Target: RiboL-PSP-HEPN domain-containing protein, from Bacteria (the sequence may be one domain of it): MSPTSEDLEDFHDKVKKMDLVLSKLGTTEVNRSEILTGLASLAKDWLRVASELRNTADGYLPSLDPYDKAMAEVLSLTKQRTRVSTFRARLKPFVGNLLDDVVVPLMRFEGSPSQAAARQLQELFATSVSQEEMAYVQEAARCSSVHAHRAAIIMLWAAGVARLHNQIQLVGFAAFNAAAAAASAKKGAPYNRITKGLTVNSVAELQRSRDADILAVGMELWLYDLQAFEEQDRLLSIRNSAAHPGMFMPVALDVRQFAEKLRRYIFDLVK
Starting nanobody, numbered sequentially along the chain: EVQLVESGGGLVQAGGSLRLSCVASGITVSNIGLAWYRQPPGNERDWVATIRPGGTLYADSVKGRFTVSRDNAKNTLYLQMNSLEPEDTATYYCWDMWRHIWGQGTLVTVSS

This is the structural model for those sequences.
């Protein structure tokens, strides 16, 4: 999960508490191991958080380099005899400036249209999805939060395919293969496009199967009717446009509409 | 509440016949996918047959010997088992594919 403005407020509070502890030491140098460990922990936490913020809030925050430099120095200084005043000098930018430089801009980013769109995706799938399916939805939301709309569509489609694969495993491969054979014997689309001799005997084979085949055989298994299949086929076409070079340039609304139809025509029908 | 109740199991000699019933309550059998599965002693559950509005699918091991039908007035799914073999010995379950509701099962024993 990406760091939130609340996480940064909590970090700011921890730095203020450490600065207060340092201010009350009666020594010129820090020689207590619990304080050195605490300083090193704060430094490591910041460097991890800053790396994550660069990945999620790209271009929305001022440069974090001065903060990173200060905490890298703190981490190094905990390995030697160092004056209390030296540690406090490195913490001073965090105590004084972190709210205005990072927390407030992150709050504004969190309220942005791209973040609102990402939250809407997560809310749409908040119930009746597996842990595996939610992982794909969460990755789609992360993509959407940084305007990577083609990638969001691709990840959302993967969540729908995971639902279909899980149901096929519950129904059993023997039933799937019987349906594939029955569907392949039928004339006309989509049955005439099913891979000749389609059989699946393992999860790995299922995962390598063409999505178009999975949809057509799923209809033959009565996972959904023709109307639902036609909508799923349209979604697959959109995913293919997102995945292949071309002129497809979706916006956030396109991602939301894709997700709503995915919910309706796969997740609500295939339980 | 949705419930599926199987009955009709028992002991039968090889070559004999049995008819299993699955009575549904809380759902209507006419427009849903229902399936028969069986679990041989000490083994995993195996798919036997699926009935749906588009027709019936059968596992290769039972094709030509087993027939699935439904009686909408009685809200009941049937499995007619003919030419039974010792390998057909199992507990037979009725299953609602999408609600993931199983019946309690009915034991079929085929003696040689």
């Amino acid at each position: 999960m990406s760091p939130t403005s609340e996480d940064l407020e909590d970090f700011h509070d921890k730095v203020k508490k450490m600065d207060l502890v340092l201010s009350k030491l009666g020594t010129t140098e820090v020689n207590r191991s619990e304080i050195l460990t605490g300083l090193a922990s704060l430094a490591k936490d910041w460097l991890r958080v800053a790396s994550e913020l660069r990945n999620t809030a790209d271009g929305y925050l001022p440069s974090l380099d001065p903060y990173d430099k200060a905490m890298a120095e703190v981490l190094s200084l905990t390995k030697q005899r160092t004056r209390v005043s030296t540690f406090r000098a490195r913490l001073k930018p965090f105590v004084g400036n972190l709210l205005d430089d990072v927390v407030v801009p992150l709050m504004r980013f969190e309220g942005s249209p791209s973040q609102a769109a990402a939250r809407q995706l997560q809310e749409l799938f908040a119930t009746s999805v597996s842990q595996e399916e939610m992982a794909y939805v969460q990755e789609a939301a992360r993509c959407s939060s940084v305007h990577a709309h083609r990638a969001a569509i691709i990840m959302l489609w993967a969540a729908g395919v995971a639902r279909l694969h899980n149901q096929i495993q519950l129904v059993g491969f023997a039933a799937f293969n019987a349906a594939a054979a029955a569907a392949s014997a039928k004339k006309g689309a989509p049955y005439n496009r099913i891979t000749k001799g389609l059989t699946v005997n393992s999860v790995a084979e299922l995962q390598r199967s063409r999505d178009a085949d999975i949809l057509a055989v799923g209809m033959e298994l009565w996972l959904y009717d023709l109307q639902a299949f036609e909508e799923q086929d349209r979604l697959l076409s959109i995913r293919n446009s997102a995945a292949h070079p071309g002129m497809f340039m979706p916006v956030a609304l396109d991602v939301r509409q894709f997700a709503e139809k995915l919910r309706r025509y796969i997740f609500d029908l295939v339980k | 509440e949705v419930q599926l109740v199987e009955s009709g199991g028992g002991l039968v000699q090889a070559g004999g016949s049995l008819r299993l019933s699955c009575v549904a309550s809380g759902i209507t059998v006419s427009n849903i996918g229902l399936a028969w599965y069986r679990q041989p002693p000490g083994n995993e559950r195996d798919w036997v047959a699926t009935i749906r509005p588009g027709g019936t699918l059968y596992a290769d091991s039972v094709k030509g010997r087993f027939t699935v039908s439904r009686d909408n007035a009685k809200n009941t799914l049937y499995l007619q088992m003919n030419s039974l073999e010792p390998e057909d010995t199992a507990t037979y379950y009725c299953w609602d594919m999408w609600r993931h509701i199983w019946g309690q099962g009915t034991l079929v024993t085929v003696s040689s």

Every structure and every binding call in these notes came from computation, and no experiment stands behind any of them.

### Round 1: I32→Y

Predicted binding to the target after I32→Y: unchanged, tentatively. The incumbent, still the starting design, was kept.

Residue 32 sits in the binder's CDR1 loop. In the incumbent, isoleucine made only a glancing contact with the target's W222, a tryptophan in a loop. Tyrosine, larger and carrying a hydroxyl, touched the same residue just as lightly. A likely reason for the flat result is that this side chain had little hold on the target in either form, so swapping it left the modelled interface much as it was.

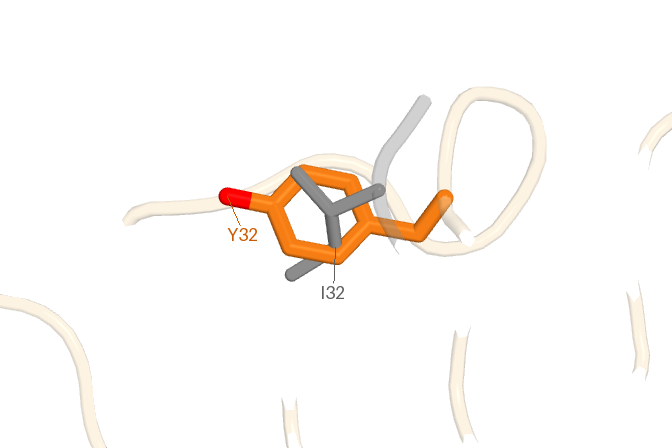
Close-up of I32→Y, with the old side chain in gray and the new one in orange; the target's residues are blue in these views, but none is close enough to be drawn here. In every panel, a dashed line is a polar contact in that particular model; the text follows the consensus of the predictions, so the two can differ.

### Round 2: R99→W

Now, when it comes to R99→W, predicted binding to the target got worse. The change was dropped and the starting design remained the incumbent.

Residue 99 is in CDR3, the binder's most variable loop. The arginine had no lasting contact with the target. Tryptophan replaced a flexible positive charge with a broad aromatic ring, and that ring only grazed the target's K271, near the end of the target chain. On paper, then, the variant gained a faint contact and lost none at this position. The contacts do not explain the decline.

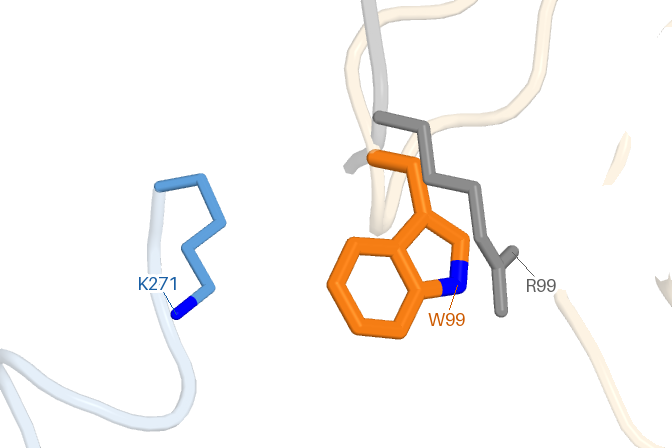
Close-up of R99→W beside the target's K271.

### Round 3: R52→T

Here's the takeaway for R52→T: predicted binding improved. The change was carried forward, and the design with T52 became the incumbent.

Residue 52 lies in CDR2. The arginine had looked well employed: its side chain hydrogen-bonded to the backbone of the target's E220, formed a salt bridge with that same glutamate, and lay against W222. Threonine is short and uncharged, so both polar links to E220 disappeared, while the contact with W222 survived. Elsewhere, the binder's M97 in CDR3 now packed against the target's V171 and L221. One plausible reading is that the salt bridge did not repay the cost of stripping water from two charged groups.

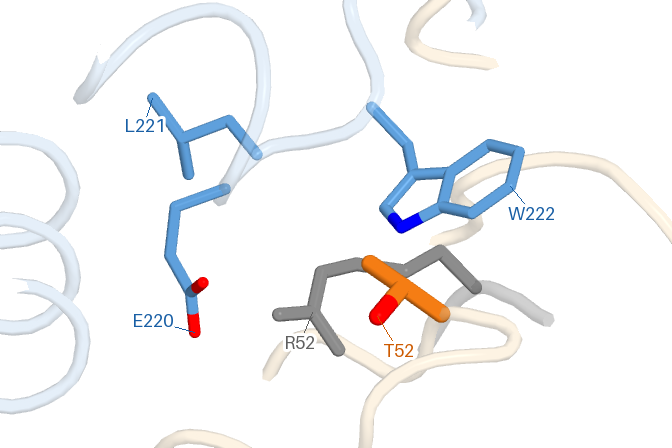
Close-up of R52→T with the target's E220, L221 and W222.

### Round 4: P53→E

Predicted binding to the target after P53→E: sharply reduced, tentatively. The change was dropped, and the incumbent kept P53.

Residue 53 is the next position along CDR2. Proline, compact and nonpolar, rested against the target's W222. Glutamate was modelled against the same tryptophan, and the binder's W98 even picked up contacts with W222 and L223. The contact list alone would not have forecast so large a drop. The chemistry offers a possible reason: a nonpolar side chain suits the face of a tryptophan, whereas glutamate brings a negative charge that would rather stay in water.

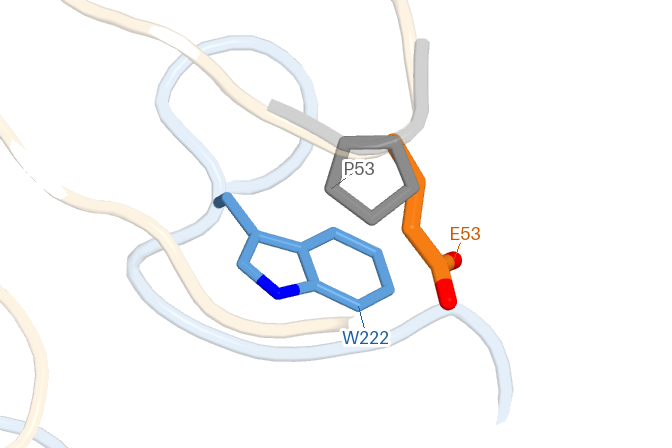
Close-up of P53→E with the target's W222.

### Round 5: W95→M

Now, when it comes to W95→M, predicted binding to the target got better. M95 joined T52 in the incumbent.

Residue 95 is at the start of CDR3. The tryptophan had packed against the target's V171, and methionine made no steady contact with the target at all. The gain appeared at a neighbor instead: the binder's H100, further along the same loop, now packed against the target's L170. Methionine is less bulky than tryptophan, so it may have given the rest of the loop more room to settle, though the contacts can only suggest this.

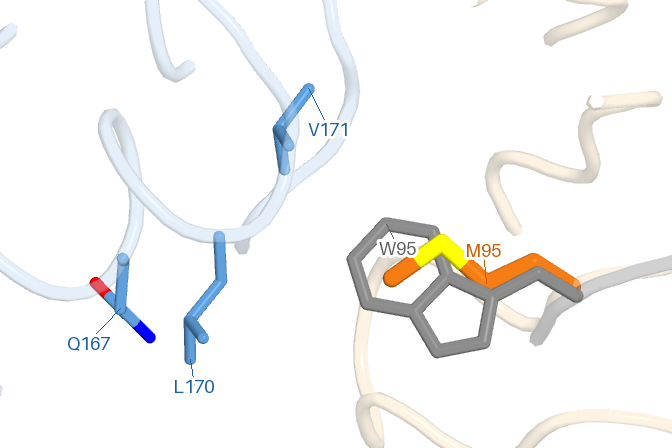
Close-up of W95→M with the target's Q167, L170 and V171.

### Round 6: V29→I/T52→R/R99→N

Here's the takeaway for V29→I/T52→R/R99→N: predicted binding deteriorated. All three changes were dropped.

T52→R undid the change adopted in round 3. The arginine's side chain recovered its hydrogen bond to the backbone of the target's E220 and its salt bridge with that residue, and it still packed against W222, but it also came close to the target's K186, another positive charge. In CDR1, residue 29 touched nothing steadily as valine or as isoleucine. In CDR3, R99 had been packing against the target's V270, and asparagine lost that contact. Among the neighbors, the binder's M97 let go of L223, while N31, L57 and W98 gained contacts. Repulsion between R52 and K186 may have contributed, but with three changes made together, none can be singled out.

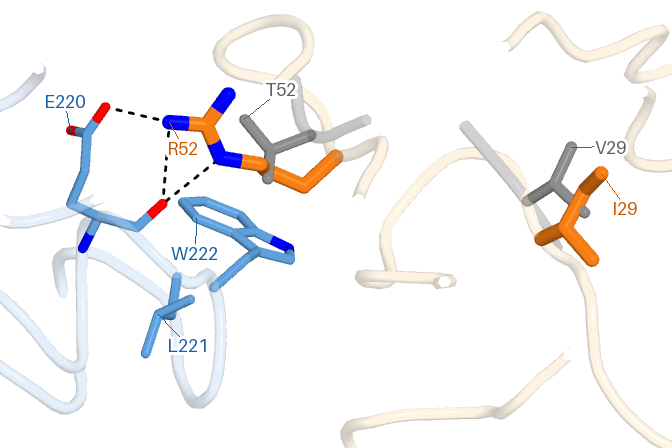
Close-up of T52→R and V29→I with the target's E220, L221 and W222.

### Round 7: I32→F/P53→M/H100→Y

Predicted binding to the target after I32→F/P53→M/H100→Y: sharply reduced, tentatively. The incumbent stood, with I32, P53 and H100 intact.

In CDR1, phenylalanine brushed the target's W222, where isoleucine had lately made no steady contact. In CDR2, methionine lay against W222 much as proline had. In CDR3, H100 had packed against the target's Q167 and L170, and tyrosine kept only L170. That single lost contact seems too small to account for so large a fall, and the trio was never separated, so the cause stayed open.

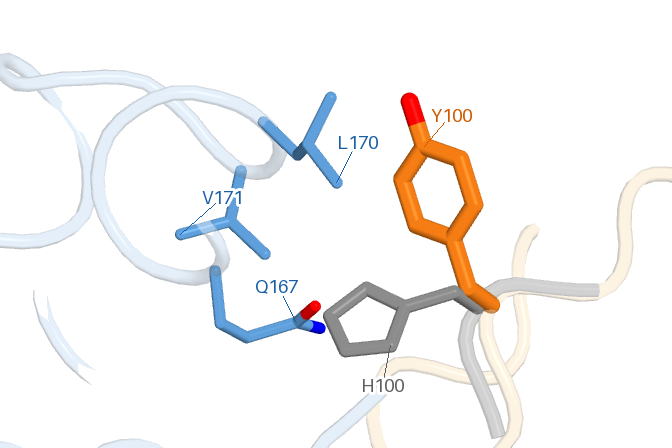
Close-up of H100→Y with the target's Q167, L170 and V171.

### Round 8: M97→Y/R99→W/H100→F

Now, when it comes to M97→Y/R99→W/H100→F, predicted binding to the target got better. All three changes were carried forward, joining T52 and M95 in the incumbent.

All three positions are in CDR3. At 97, tyrosine packed against the same three target residues as methionine had: V171, L221 and L223. At 99, arginine's packing on V270 thinned to a light touch from tryptophan. At 100, phenylalanine kept histidine's contacts with Q167 and L170 and added V171. The binder's W98 lost its contact with the target's D225. A nonpolar ring at 100 should suit the leucine and valine beneath it, which may be part of the gain, but the three changes share the credit.

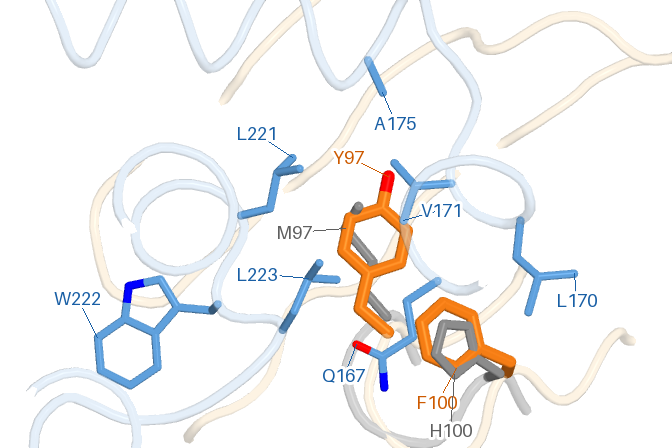
Close-up of M97→Y and H100→F with the target's Q167, L170, V171, A175, L221, W222 and L223.

### Round 9: W98→Y

Here's the takeaway for W98→Y: predicted binding held steady. The incumbent kept W98.

Residue 98, also in CDR3, had its tryptophan packed against the target's L269, in a loop near the end of the target chain. Tyrosine, a smaller aromatic with a hydroxyl, only skimmed L269 and the neighboring K271. The contact grew weaker and the predicted binding did not follow, which suggests that the interface leaned little on this side chain.

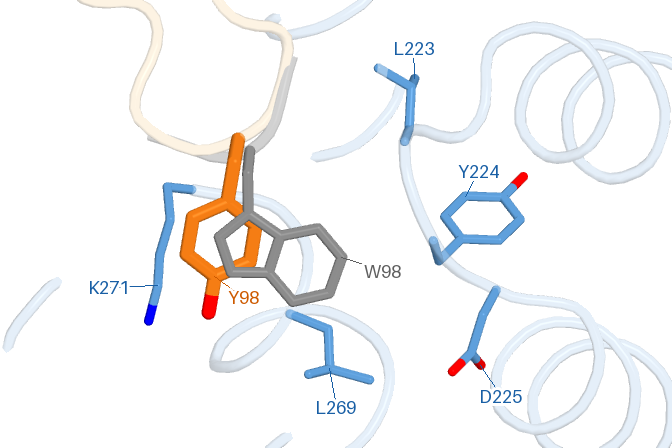
Close-up of W98→Y with the target's L223, Y224, D225, L269 and K271.

### Round 10: Y97→R

Predicted binding to the target after Y97→R: sharply reduced, tentatively. The incumbent kept Y97.

Y97 had packed against the target's V171, L221 and L223, all nonpolar. With arginine there, the modelling could not settle on a trustworthy arrangement of the two proteins, so no new contacts can be read. The likely trouble is a positive charge placed where the target offers only greasy side chains and nothing to balance it.

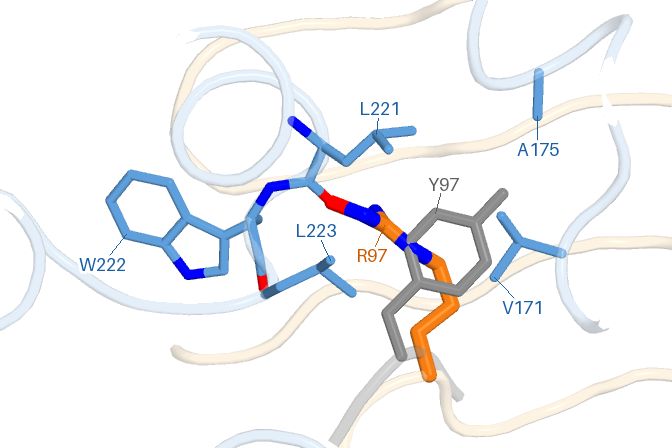
Close-up of Y97→R with the target's V171, A175, L221, W222 and L223.

### Round 11: Y97→D

Now, when it comes to Y97→D, predicted binding to the target got much worse. The incumbent again kept Y97.

The starting contacts were the same: tyrosine against the target's V171, L221 and L223. Aspartate is small and negatively charged, and once more the predicted complex was too uncertain for its contacts to be trusted. Since the opposite charge had fared just as badly, the simplest inference is that charge of either sign is unwelcome beside these nonpolar residues.

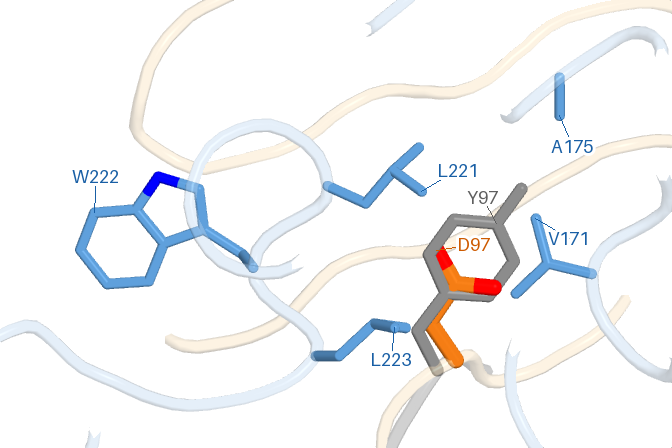
Close-up of Y97→D, laid onto the earlier design's pose, with the target's V171, A175, L221, W222 and L223.

### Round 12: W98→L

Here's the takeaway for W98→L: predicted binding held steady. W98 stayed in the incumbent.

The tryptophan's packing on the target's L269 was replaced by a different hold: leucine packed against K271, and the two residues' backbones formed a hydrogen bond. Losing the aromatic ring cost nothing noticeable. The new contacts may simply have made up for the old one.

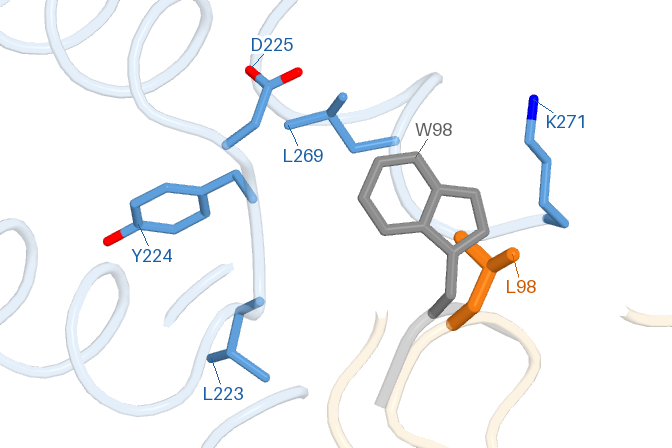
Close-up of W98→L with the target's L223, Y224, D225, L269 and K271.

### Round 13: Y97→F

Predicted binding to the target after Y97→F: unchanged, tentatively. The incumbent kept Y97.

Phenylalanine is tyrosine without the hydroxyl, and it packed against the same three target residues, V171, L221 and L223. That makes this a clean test of the hydroxyl, which apparently added little. The nonpolar ring seems to be what matters here.

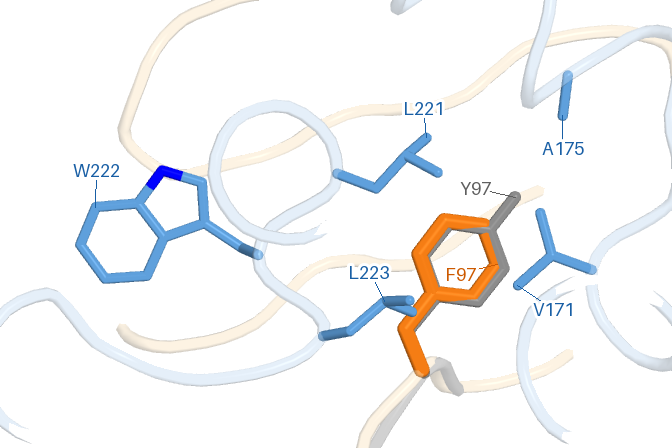
Close-up of Y97→F with the target's V171, A175, L221, W222 and L223.

### Round 14: Y97→Q/W99→R/F100→N

Now, when it comes to Y97→Q/W99→R/F100→N, predicted binding to the target got worse. None of the three was kept.

Q97 still packed against the target's V171, and it gained two hydrogen bonds: one from its own backbone to Q167, one from its side chain to the backbone of L221. It no longer packed on L221 or L223. R99 grazed K271 where tryptophan had grazed V270. N100 hydrogen-bonded to Q167 but gave up the packing on L170 and V171 that phenylalanine had supplied. The binder's W98 picked up L223. Polar side chains probably made poor substitutes for rings over a nonpolar surface, though the three changes cannot be weighed separately.

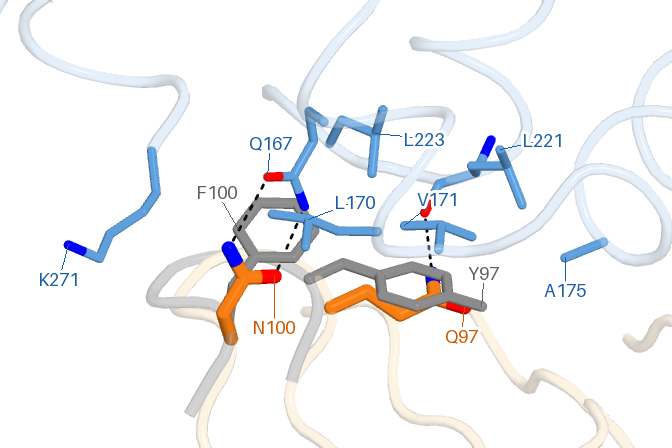
Close-up of Y97→Q and F100→N with the target's Q167, L170, V171, A175, L221, L223 and K271.

### Round 15: W98→I

Here's the takeaway for W98→I: predicted binding held steady. The incumbent was unchanged, W98 included.

Isoleucine, branched and nonpolar, swapped the tryptophan's packing on the target's L269 for light touches on L223, L269, V270 and K271. Several faint contacts may have stood in for one firmer one.

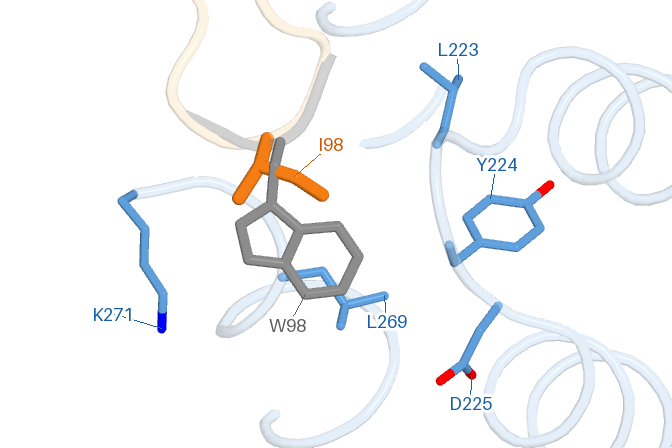
Close-up of W98→I with the target's L223, Y224, D225, L269 and K271.

### Where the design ended

The incumbent after round 8 was the best overall. It carried R52→T, W95→M, M97→Y, R99→W and H100→F, and its predicted binding was far better than the starting design's, with a confidently modelled interface.

Final design: EVQLVESGGGLVQAGGSLRLSCVASGITVSNIGLAWYRQPPGNERDWVATITPGGTLYADSVKGRFTVSRDNAKNTLYLQMNSLEPEDTATYYCMDYWWFIWGQGTLVTVSS

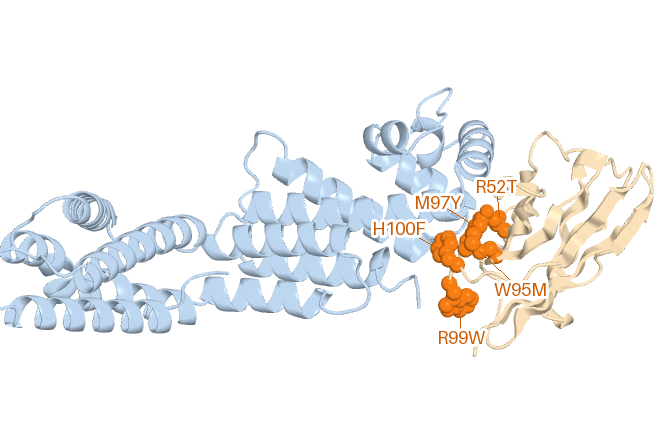
The whole final complex, target pale blue and binder pale orange, with the side chains that differ from the start as orange spheres.

### What this target wants from a binder

The predictions favor a mostly nonpolar face. Position 97 was the clearest case: it sits against the target's V171, L221 and L223, where tyrosine and phenylalanine did equally well and either charge was strongly disfavored. Position 100 seems to want a nonpolar ring over L170 and V171. Phenylalanine was there in the best design, while tyrosine and asparagine appeared in losing sets, but none of these was tested alone.

In CDR2, the predictions favor a small, uncharged residue at 52 over an arginine reaching for E220, and proline at 53 against W222. Glutamate at 53 was strongly disfavored; methionine there was tried only in a losing set. At 95, methionine was favored over tryptophan despite touching the target less.

Position 98 has room to vary, since tryptophan, tyrosine, leucine and isoleucine all came out level. Position 32 tolerated tyrosine. Position 99 remains unsettled: tryptophan lost ground alone in the starting design, yet belonged to the set that improved a later one.

The framework's Y37, at V171, and W47, against the target's A174, A175 and A178, along with L57 in CDR2 on A179, held their places from first design to last. They were never varied, so their importance is an inference from contacts alone. The main things to avoid are charge at 97 or 53, and trusting a new hydrogen bond or salt bridge to make up for lost nonpolar packing.